# Exploring a minibinder for a Lacticaseibacillus DUF2969 protein

The target is the DUF2969 domain-containing protein from Lacticaseibacillus.

Target sequence: MAKERNIKVTQADETRNGHTVSVLKIGDREIGFIEPDGTRFSAFVAGSTKPNRFKTLDAAVNALIAEYHLHQG

Starting binder: NNLYLIMNEGDFSPKDARRARRLRRQWDSYFALQQRIVRRARRSSGEELAYYQRLLAEVNRKMERVMRRYQAL

Backbone model:
Amino acid sequence: MAKERNIKVTQADETRNGHTVSVLKIGDREIGFIEPDGTRFSAFVAGSTKPNRFKTLDAAVNALIAEYHLHQG
Amino acid sequence: NNLYLIMNEGDFSPKDARRARRLRRQWDSYFALQQRIVRRARRSSGEELAYYQRLLAEVNRKMERVMRRYQAL
């Protein structure tokens, strides 16, 4: 009946340790960040030290959103 | 399986009806995520496929838990 609210994820570049990463947030809460890694992209869930690597930025972004969805409860 | 036939919201107390609606919303949300992960996995291989298989296993565990909670009402 009532539809769940759409989650608005923002993506903004930040400089960390001398290189640019893409930080994903929901509101003011960081859900993860993505670091370029040669021709691939390493996605880190917030608080994790283990990345997952993807061929495209889009895949990395969607993976972080899926992780957030799975672990928000 | 027969629990699907007997679990309509008309038979629940107001409190249990609210819980049933919440659980149905959770189920629908995880089901949509599951289908999205399946589609991505079918287009992937190697490391990305392994990642999606791990996510899919996690989604399935969440859905099983939602079902058990619904059955316990």

All structures and binding changes described here are computed predictions, not experimental observations.

## R25E+L55H

In the starting binder, our first reference, Arg25 on helix 1 has no steady target contact, while Leu55 on helix 2 grazes target Ala66, Glu67 and Leu70. Where does R25E+L55H stand in predicted binding?

Far behind the reference, with no reliable bound arrangement. Polar histidine may suit that largely nonpolar patch poorly, though the charge reversal at 25 could also contribute.

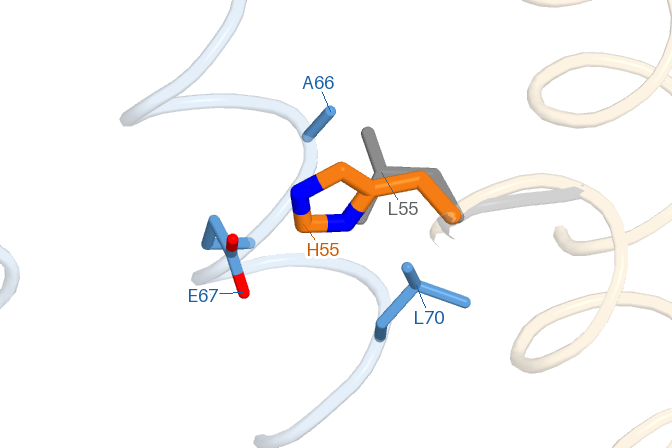
L55H beside target Ala66, Glu67 and Leu70, with the old side chain gray, the new one orange and target residues blue. Each close-up shows one of several predicted models, with close polar atoms joined by dashes; the text follows the consensus of the predictions, so the two can differ.

## I6E+D11N

Binder Ile6 and Asp11 are loop residues without lasting target contacts. Does I6E+D11N improve predicted affinity?

Yes, it improves, and this variant becomes the reference. Neither new residue engages the target, although a salt bridge appears within the binder, between Glu47 and Arg40. Direct contacts do not explain the gain.

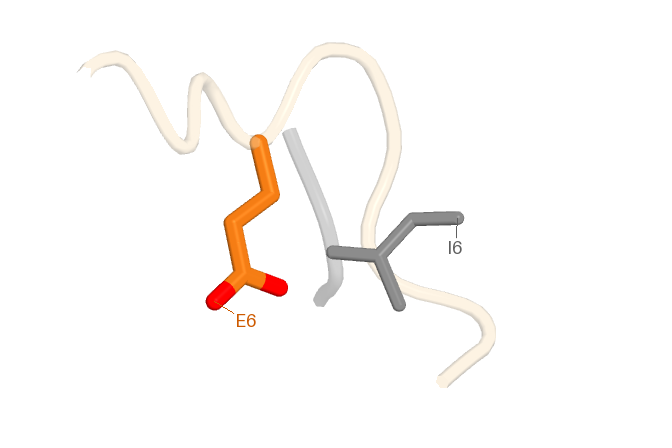
I6E, with no target residue near enough to draw.

## Y51L+L55V

On helix 2, binder Tyr51 rests against target Asn52, Phe54 and Ala63 and hydrogen-bonds to Glu67. Binder Leu55 skims target Ala66, Glu67 and Leu70. Would Y51L+L55V disrupt modelled binding?

Yes, severely, and no dependable complex emerges. Both side chains shrink, and leucine lacks tyrosine's ring and hydroxyl, so lost packing and hydrogen bonding are likely causes.

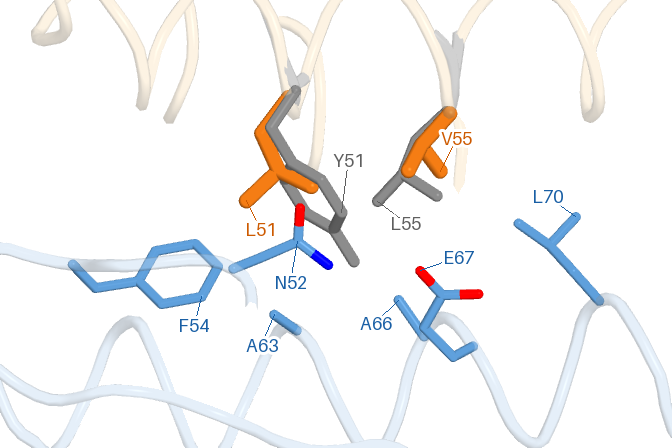
Y51L+L55V with target Asn52, Phe54, Ala63, Ala66, Glu67 and Leu70.

## R36W+Y51N+K62L

Binder Arg36 on helix 1 has no steady partner, Tyr51 spans target Phe54 and Glu67, and binder Lys62 on helix 2 leans on target Leu70 while hydrogen-bonding to its backbone. How does R36W+Y51N+K62L compare with the reference?

Predicted binding falls far behind, and the binder's placement is uncertain. Asparagine is probably too short to replace tyrosine, and leucine's side chain cannot donate lysine's hydrogen bond.

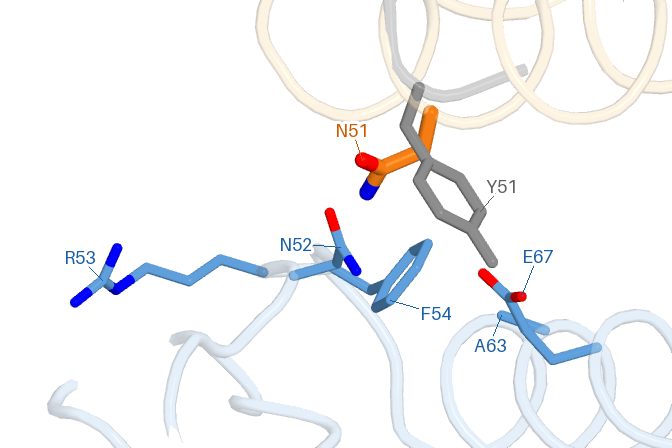
Y51N with target Asn52, Arg53, Phe54, Ala63 and Glu67.

## L33Y+E58R

Binder Leu33 on helix 1 nestles against target Ala66 and Leu70. Binder Glu58 on helix 2 touches target Leu70 and His71, hydrogen-bonding to the latter. Does L33Y+E58R raise the expected affinity?

No, it drops sharply, leaving no trustworthy contacts to inspect. A rigid ring with a polar tip may fit leucine's nonpolar site badly, but its effect cannot be separated from arginine's.

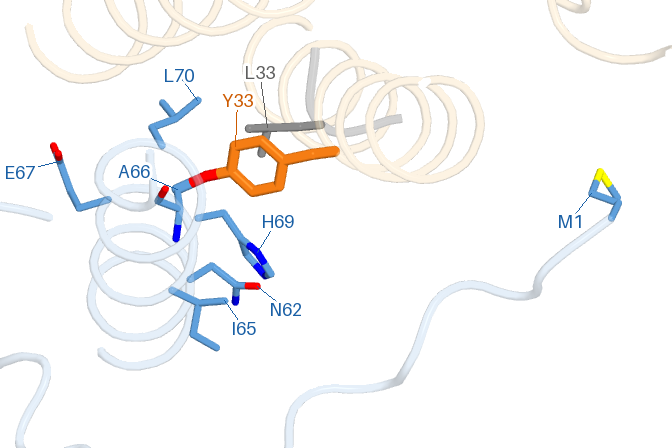
L33Y amid target residues including Ala66, His69 and Leu70.

## S29I+R36Q+Y52K

In the reference, Ser29 and Arg36 on helix 1 make no steady target contact, and Tyr52 on helix 2 brushes target Phe54 and Ala59. Would S29I+R36Q+Y52K disturb predicted binding?

Yes, it weakens. Binder Ile29 now meets target His69 and binder Gln36 grazes target Asn62, but the lysine at 52 finds no partner. The added contacts may not repay the loss of an aromatic ring beside target Phe54.

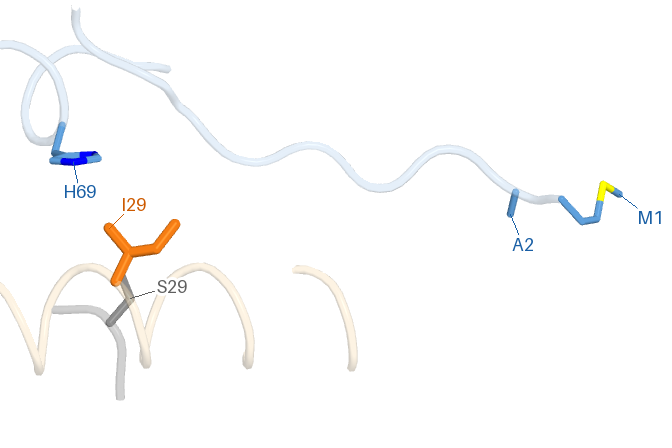
S29I with target Met1, Ala2 and His69.

## S29T+L33Q+K62M

Binder Ser29 lacks a steady partner, Leu33 covers target Ala66 and Leu70, and binder Lys62 holds that same Leu70 by packing and a backbone hydrogen bond. Where does S29T+L33Q+K62M land?

Far behind the reference in computed binding, without a convincing complex. Glutamine puts a polar amide on a nonpolar patch, and methionine removes lysine's amino group. Either could loosen the hold on target Leu70.

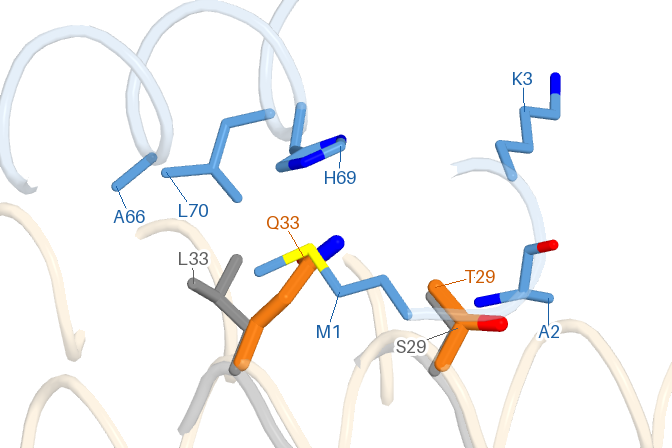
S29T+L33Q near target Met1, Ala66, His69 and Leu70.

## R36Y+L55R

Binder Arg36 has no regular contact, while Leu55 lies just within reach of target Ala66, Glu67 and Leu70. Is affinity predicted to improve with R36Y+L55R?

No, it falls steeply, and the bound arrangement is unresolved. Although arginine could in principle pair with target Glu67, position 55 may need leucine's shape and nonpolar character. The histidine and valine variants agree, though none changes that position alone.

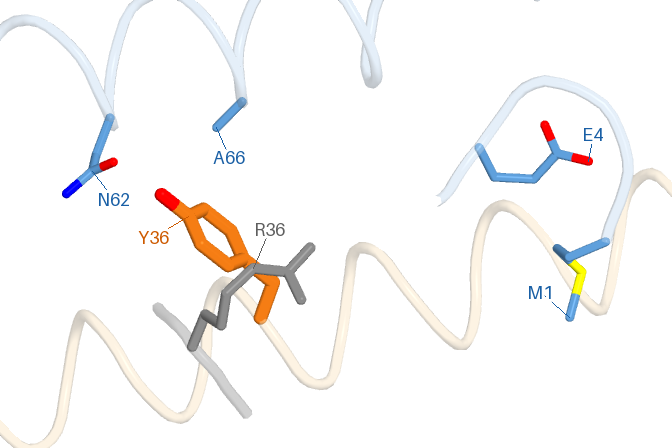
R36Y with target Met1, Glu4, Asn62 and Ala66.

## L33F+E48K

Binder Leu33 sits on target Ala66 and Leu70, and binder Glu48 on helix 2 lies against target Phe54. Would L33F+E48K disrupt binding in the prediction?

Yes, badly, with no reliable placement. Phenylalanine stays hydrophobic but changes the shape, while lysine brings positive charge toward target Arg53 and Lys55. Either might be responsible.

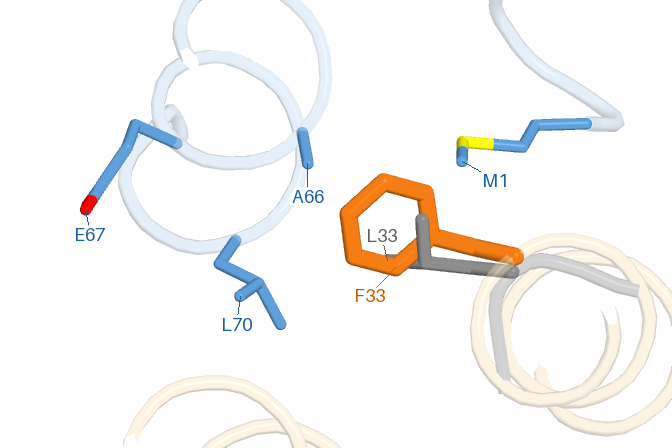
L33F with target Met1, Ala66, Glu67 and Leu70.

## L33W+R36W+V59I

Binder Leu33 touches target Ala66 and Leu70, binder Val59 on helix 2 shares that Leu70, and binder Arg36 is unengaged. Where does L33W+R36W+V59I stand?

Behind the reference in predicted binding. Binder Trp33 reaches target Met1, Ile65, Ala66 and His69 and hydrogen-bonds to Glu4, but leaves Leu70, which binder Ile59 still touches. Binder Trp36 settles on target Asn62, while binder Arg40 loses that contact and its salt bridges to target Asp58 and binder Glu47. The bulky rings seem to gain contacts at the expense of more useful ones.

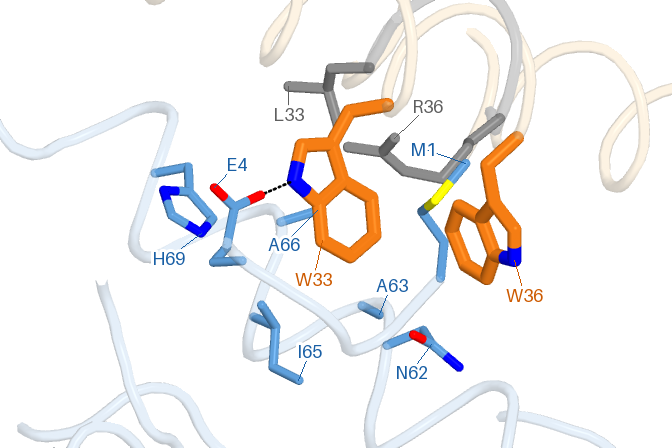
L33W+R36W near target Met1, Glu4, Asn62, Ile65, Ala66 and His69.

## L33I+R54Q

Binder Leu33 fits against target Ala66 and Leu70, and binder Arg54 on helix 2 hydrogen-bonds to target Asn52. Does L33I+R54Q improve computed affinity?

No, it drops greatly, and no credible complex results. Isoleucine branches closer to the backbone than leucine, which may spoil the fit, and the shorter glutamine may miss target Asn52.

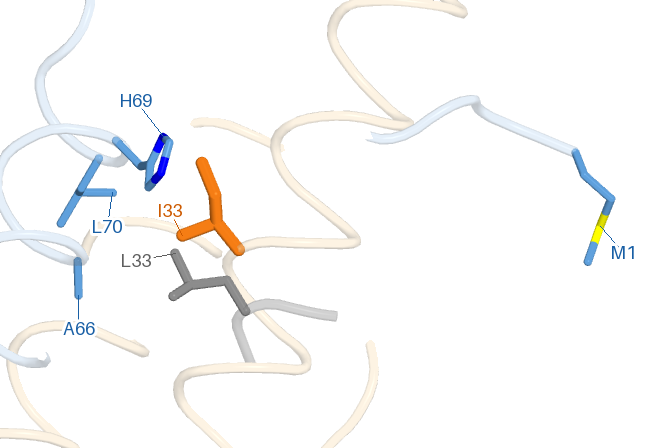
L33I with target Met1, Ala66, His69 and Leu70.

## S29M+Y51Q

Binder Ser29 has no lasting contact, whereas Tyr51 packs against target Asn52, Phe54 and Ala63 and bonds to Glu67. Would S29M+Y51Q upset modelled binding?

Yes, severely, leaving the interface uncertain. Glutamine can form hydrogen bonds but offers no broad, flat surface. Together with the leucine and asparagine variants, this suggests that tyrosine's ring matters, although each carries other substitutions.

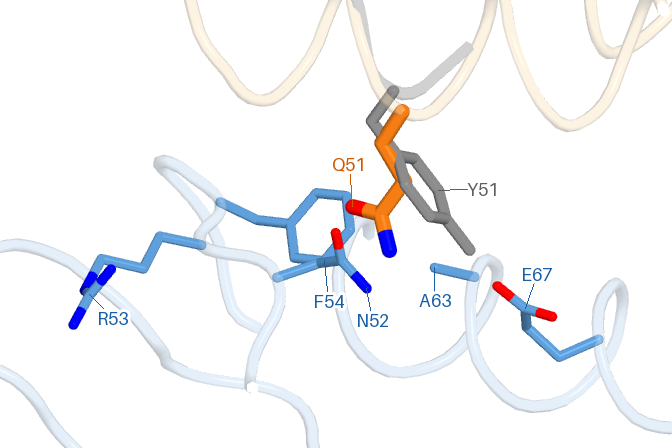
Y51Q with target Asn52, Arg53, Phe54, Ala63 and Glu67.

## F31Y+E58Q

Binder Phe31 on helix 1 has no steady target contact. Binder Glu58 touches target Leu70 and His71 and hydrogen-bonds to the histidine. Where does F31Y+E58Q fall relative to the reference?

Ahead in predicted binding, so it becomes the reference. Binder Tyr31 stays off the interface, Gln58 keeps only target Leu70, and the binder's internal Glu47–Arg40 bridge disappears. In the starting complex, binder Glu58 lies near target Glu67, so relief of charge repulsion may outweigh the lost hydrogen bond. A contribution from F31Y remains possible.

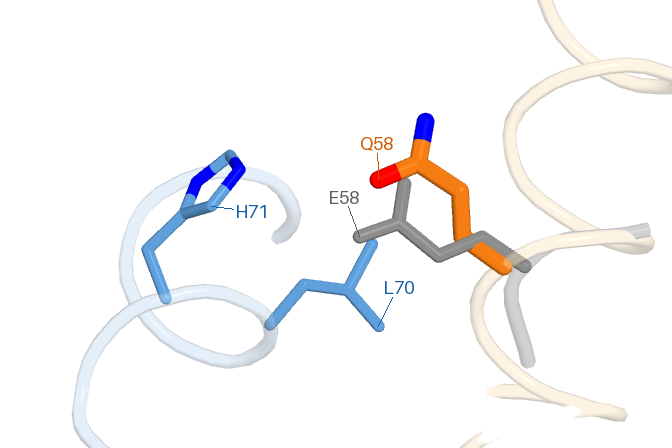
E58Q with target Leu70 and His71.

## E48G+V59L

Binder Glu48 rests on target Phe54, and binder Val59 on target Leu70. Does E48G+V59L strengthen predicted affinity?

No, it declines sharply, with no dependable bound structure. Glycine removes the side chain and tends to destabilize helices, while the larger leucine may crowd target Leu70.

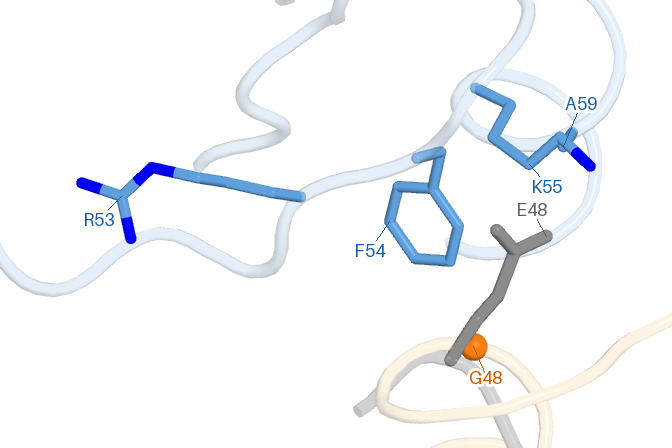
E48G with target Arg53, Phe54, Lys55 and Ala59.

## R54M+K62R

In this reference, binder Arg54 only brushes target Asn52, and binder Lys62 contacts target Leu70 and bonds to its backbone. Would R54M+K62R impair computed binding?

Yes, it weakens. Binder Arg62 preserves lysine's interactions, while Met54 has no steady partner. Losing the light polar contact or accommodating arginine's broader tip could matter, but the contacts explain little here.

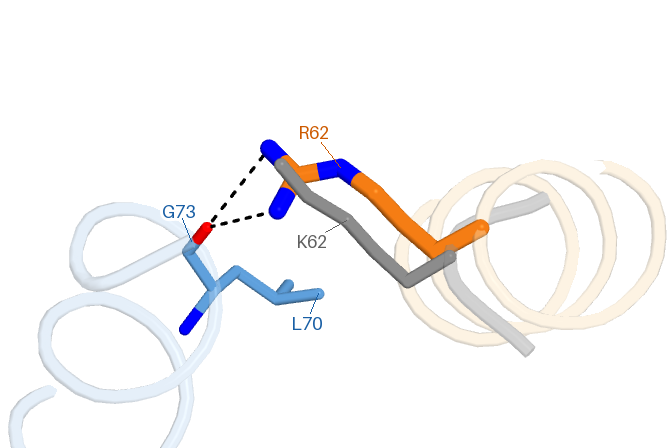
K62R with target Leu70 and Gly73.

## L33Q+R40Y+K62L

Binder Leu33 now covers target Ala66, His69 and Leu70. Binder Arg40, also on helix 1, forms a salt bridge with target Asp58 and touches Asn62, while binder Lys62 grips target Leu70. Where does L33Q+R40Y+K62L stand?

Far behind the reference in modelled binding. Binder Gln33 touches target His69 and Leu70 and bonds to their backbones, but leaves Ala66. Binder Tyr40 keeps target Asn62 without the salt bridge, and binder Leu62 scarcely reaches target Leu70. Elsewhere, binder Ser29 loses the hydrogen bond to target His69 that it has in this reference, and binder Tyr51 gains packing against target Glu67. The new interactions apparently cannot replace the lost charge pairing and fit.

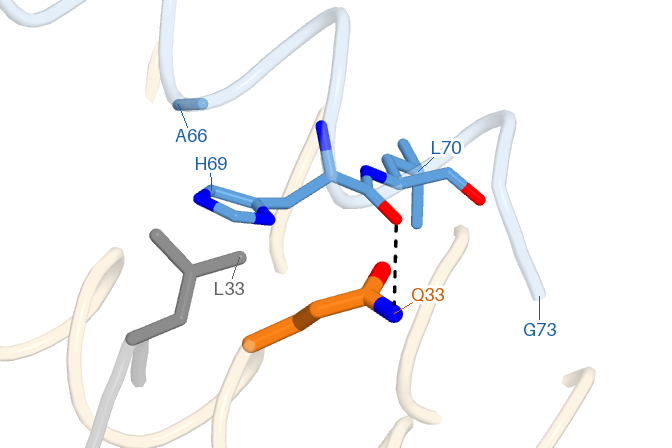
L33Q with target Ala66, His69, Leu70 and Gly73.

## Y4F+A17S+Q58K

Binder Tyr4 in the loop and Ala17 on helix 1 have no steady target contacts, while Gln58 lies against target Leu70. Does Y4F+A17S+Q58K improve predicted affinity?

Yes, it improves, and these substitutions are kept. Binder Lys58 retains target Leu70 and adds a salt bridge to Glu67, and binder Tyr30 gains contact with that Leu70 too. Binder Phe4 and Ser17 remain unengaged, making the charge pair the likeliest explanation, though it is not tested alone.

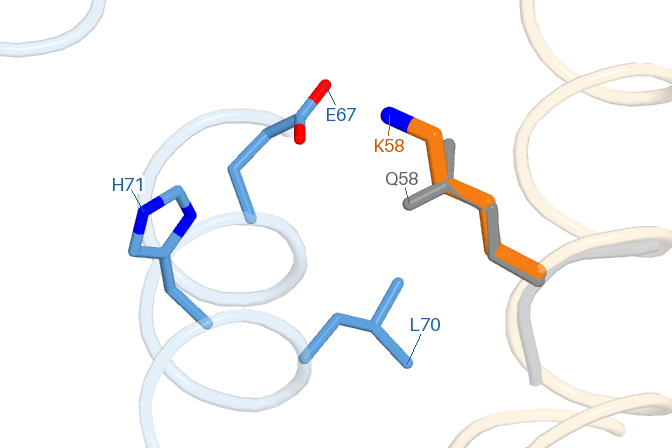
Q58K with target Glu67, Leu70 and His71.

## Y4F+I6E+D11N+A17S+F31Y+E58K together

These accumulated substitutions give the best design overall, predicted to bind far better than the starting binder.

Final binder: NNLFLEMNEGNFSPKDSRRARRLRRQWDSYYALQQRIVRRARRSSGEELAYYQRLLAKVNRKMERVMRRYQAL

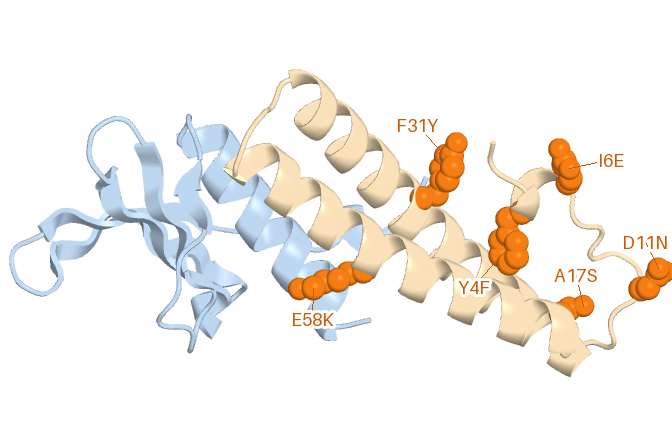
The whole final complex, with the target pale blue, the binder pale orange and side chains that differ from the start as orange spheres.

The predictions favor a close nonpolar fit around target Leu70, supplied by binder Tyr30, Leu33, Leu55 and Val59 and the long side chains of Lys58 and Lys62. Around target Phe54, they favor binder Glu48 and the aromatic Tyr51 and Tyr52, with Tyr51 also hydrogen-bonding to target Glu67.

They also favor complementary polar groups beside these patches: binder Arg40 opposite target Asp58, binder Lys58 opposite target Glu67, binder Ser29 bonding to target Glu4 and His69, and binder Lys62 bonding to the target backbone at Leu70 and Gly73. Position 58 offers the clearest trend, with predicted binding rising across variants that carry glutamate, then glutamine, then lysine. Positive charge is no guarantee, however, since L33Y+E58R fares poorly.

The predictions argue against replacing binder Leu33, Tyr51, Leu55 or Lys62, even conservatively, against lysine or glycine at 48, and against bulk that displaces Arg40. Because every variant combines substitutions, these preferences are inferences from recurring patterns.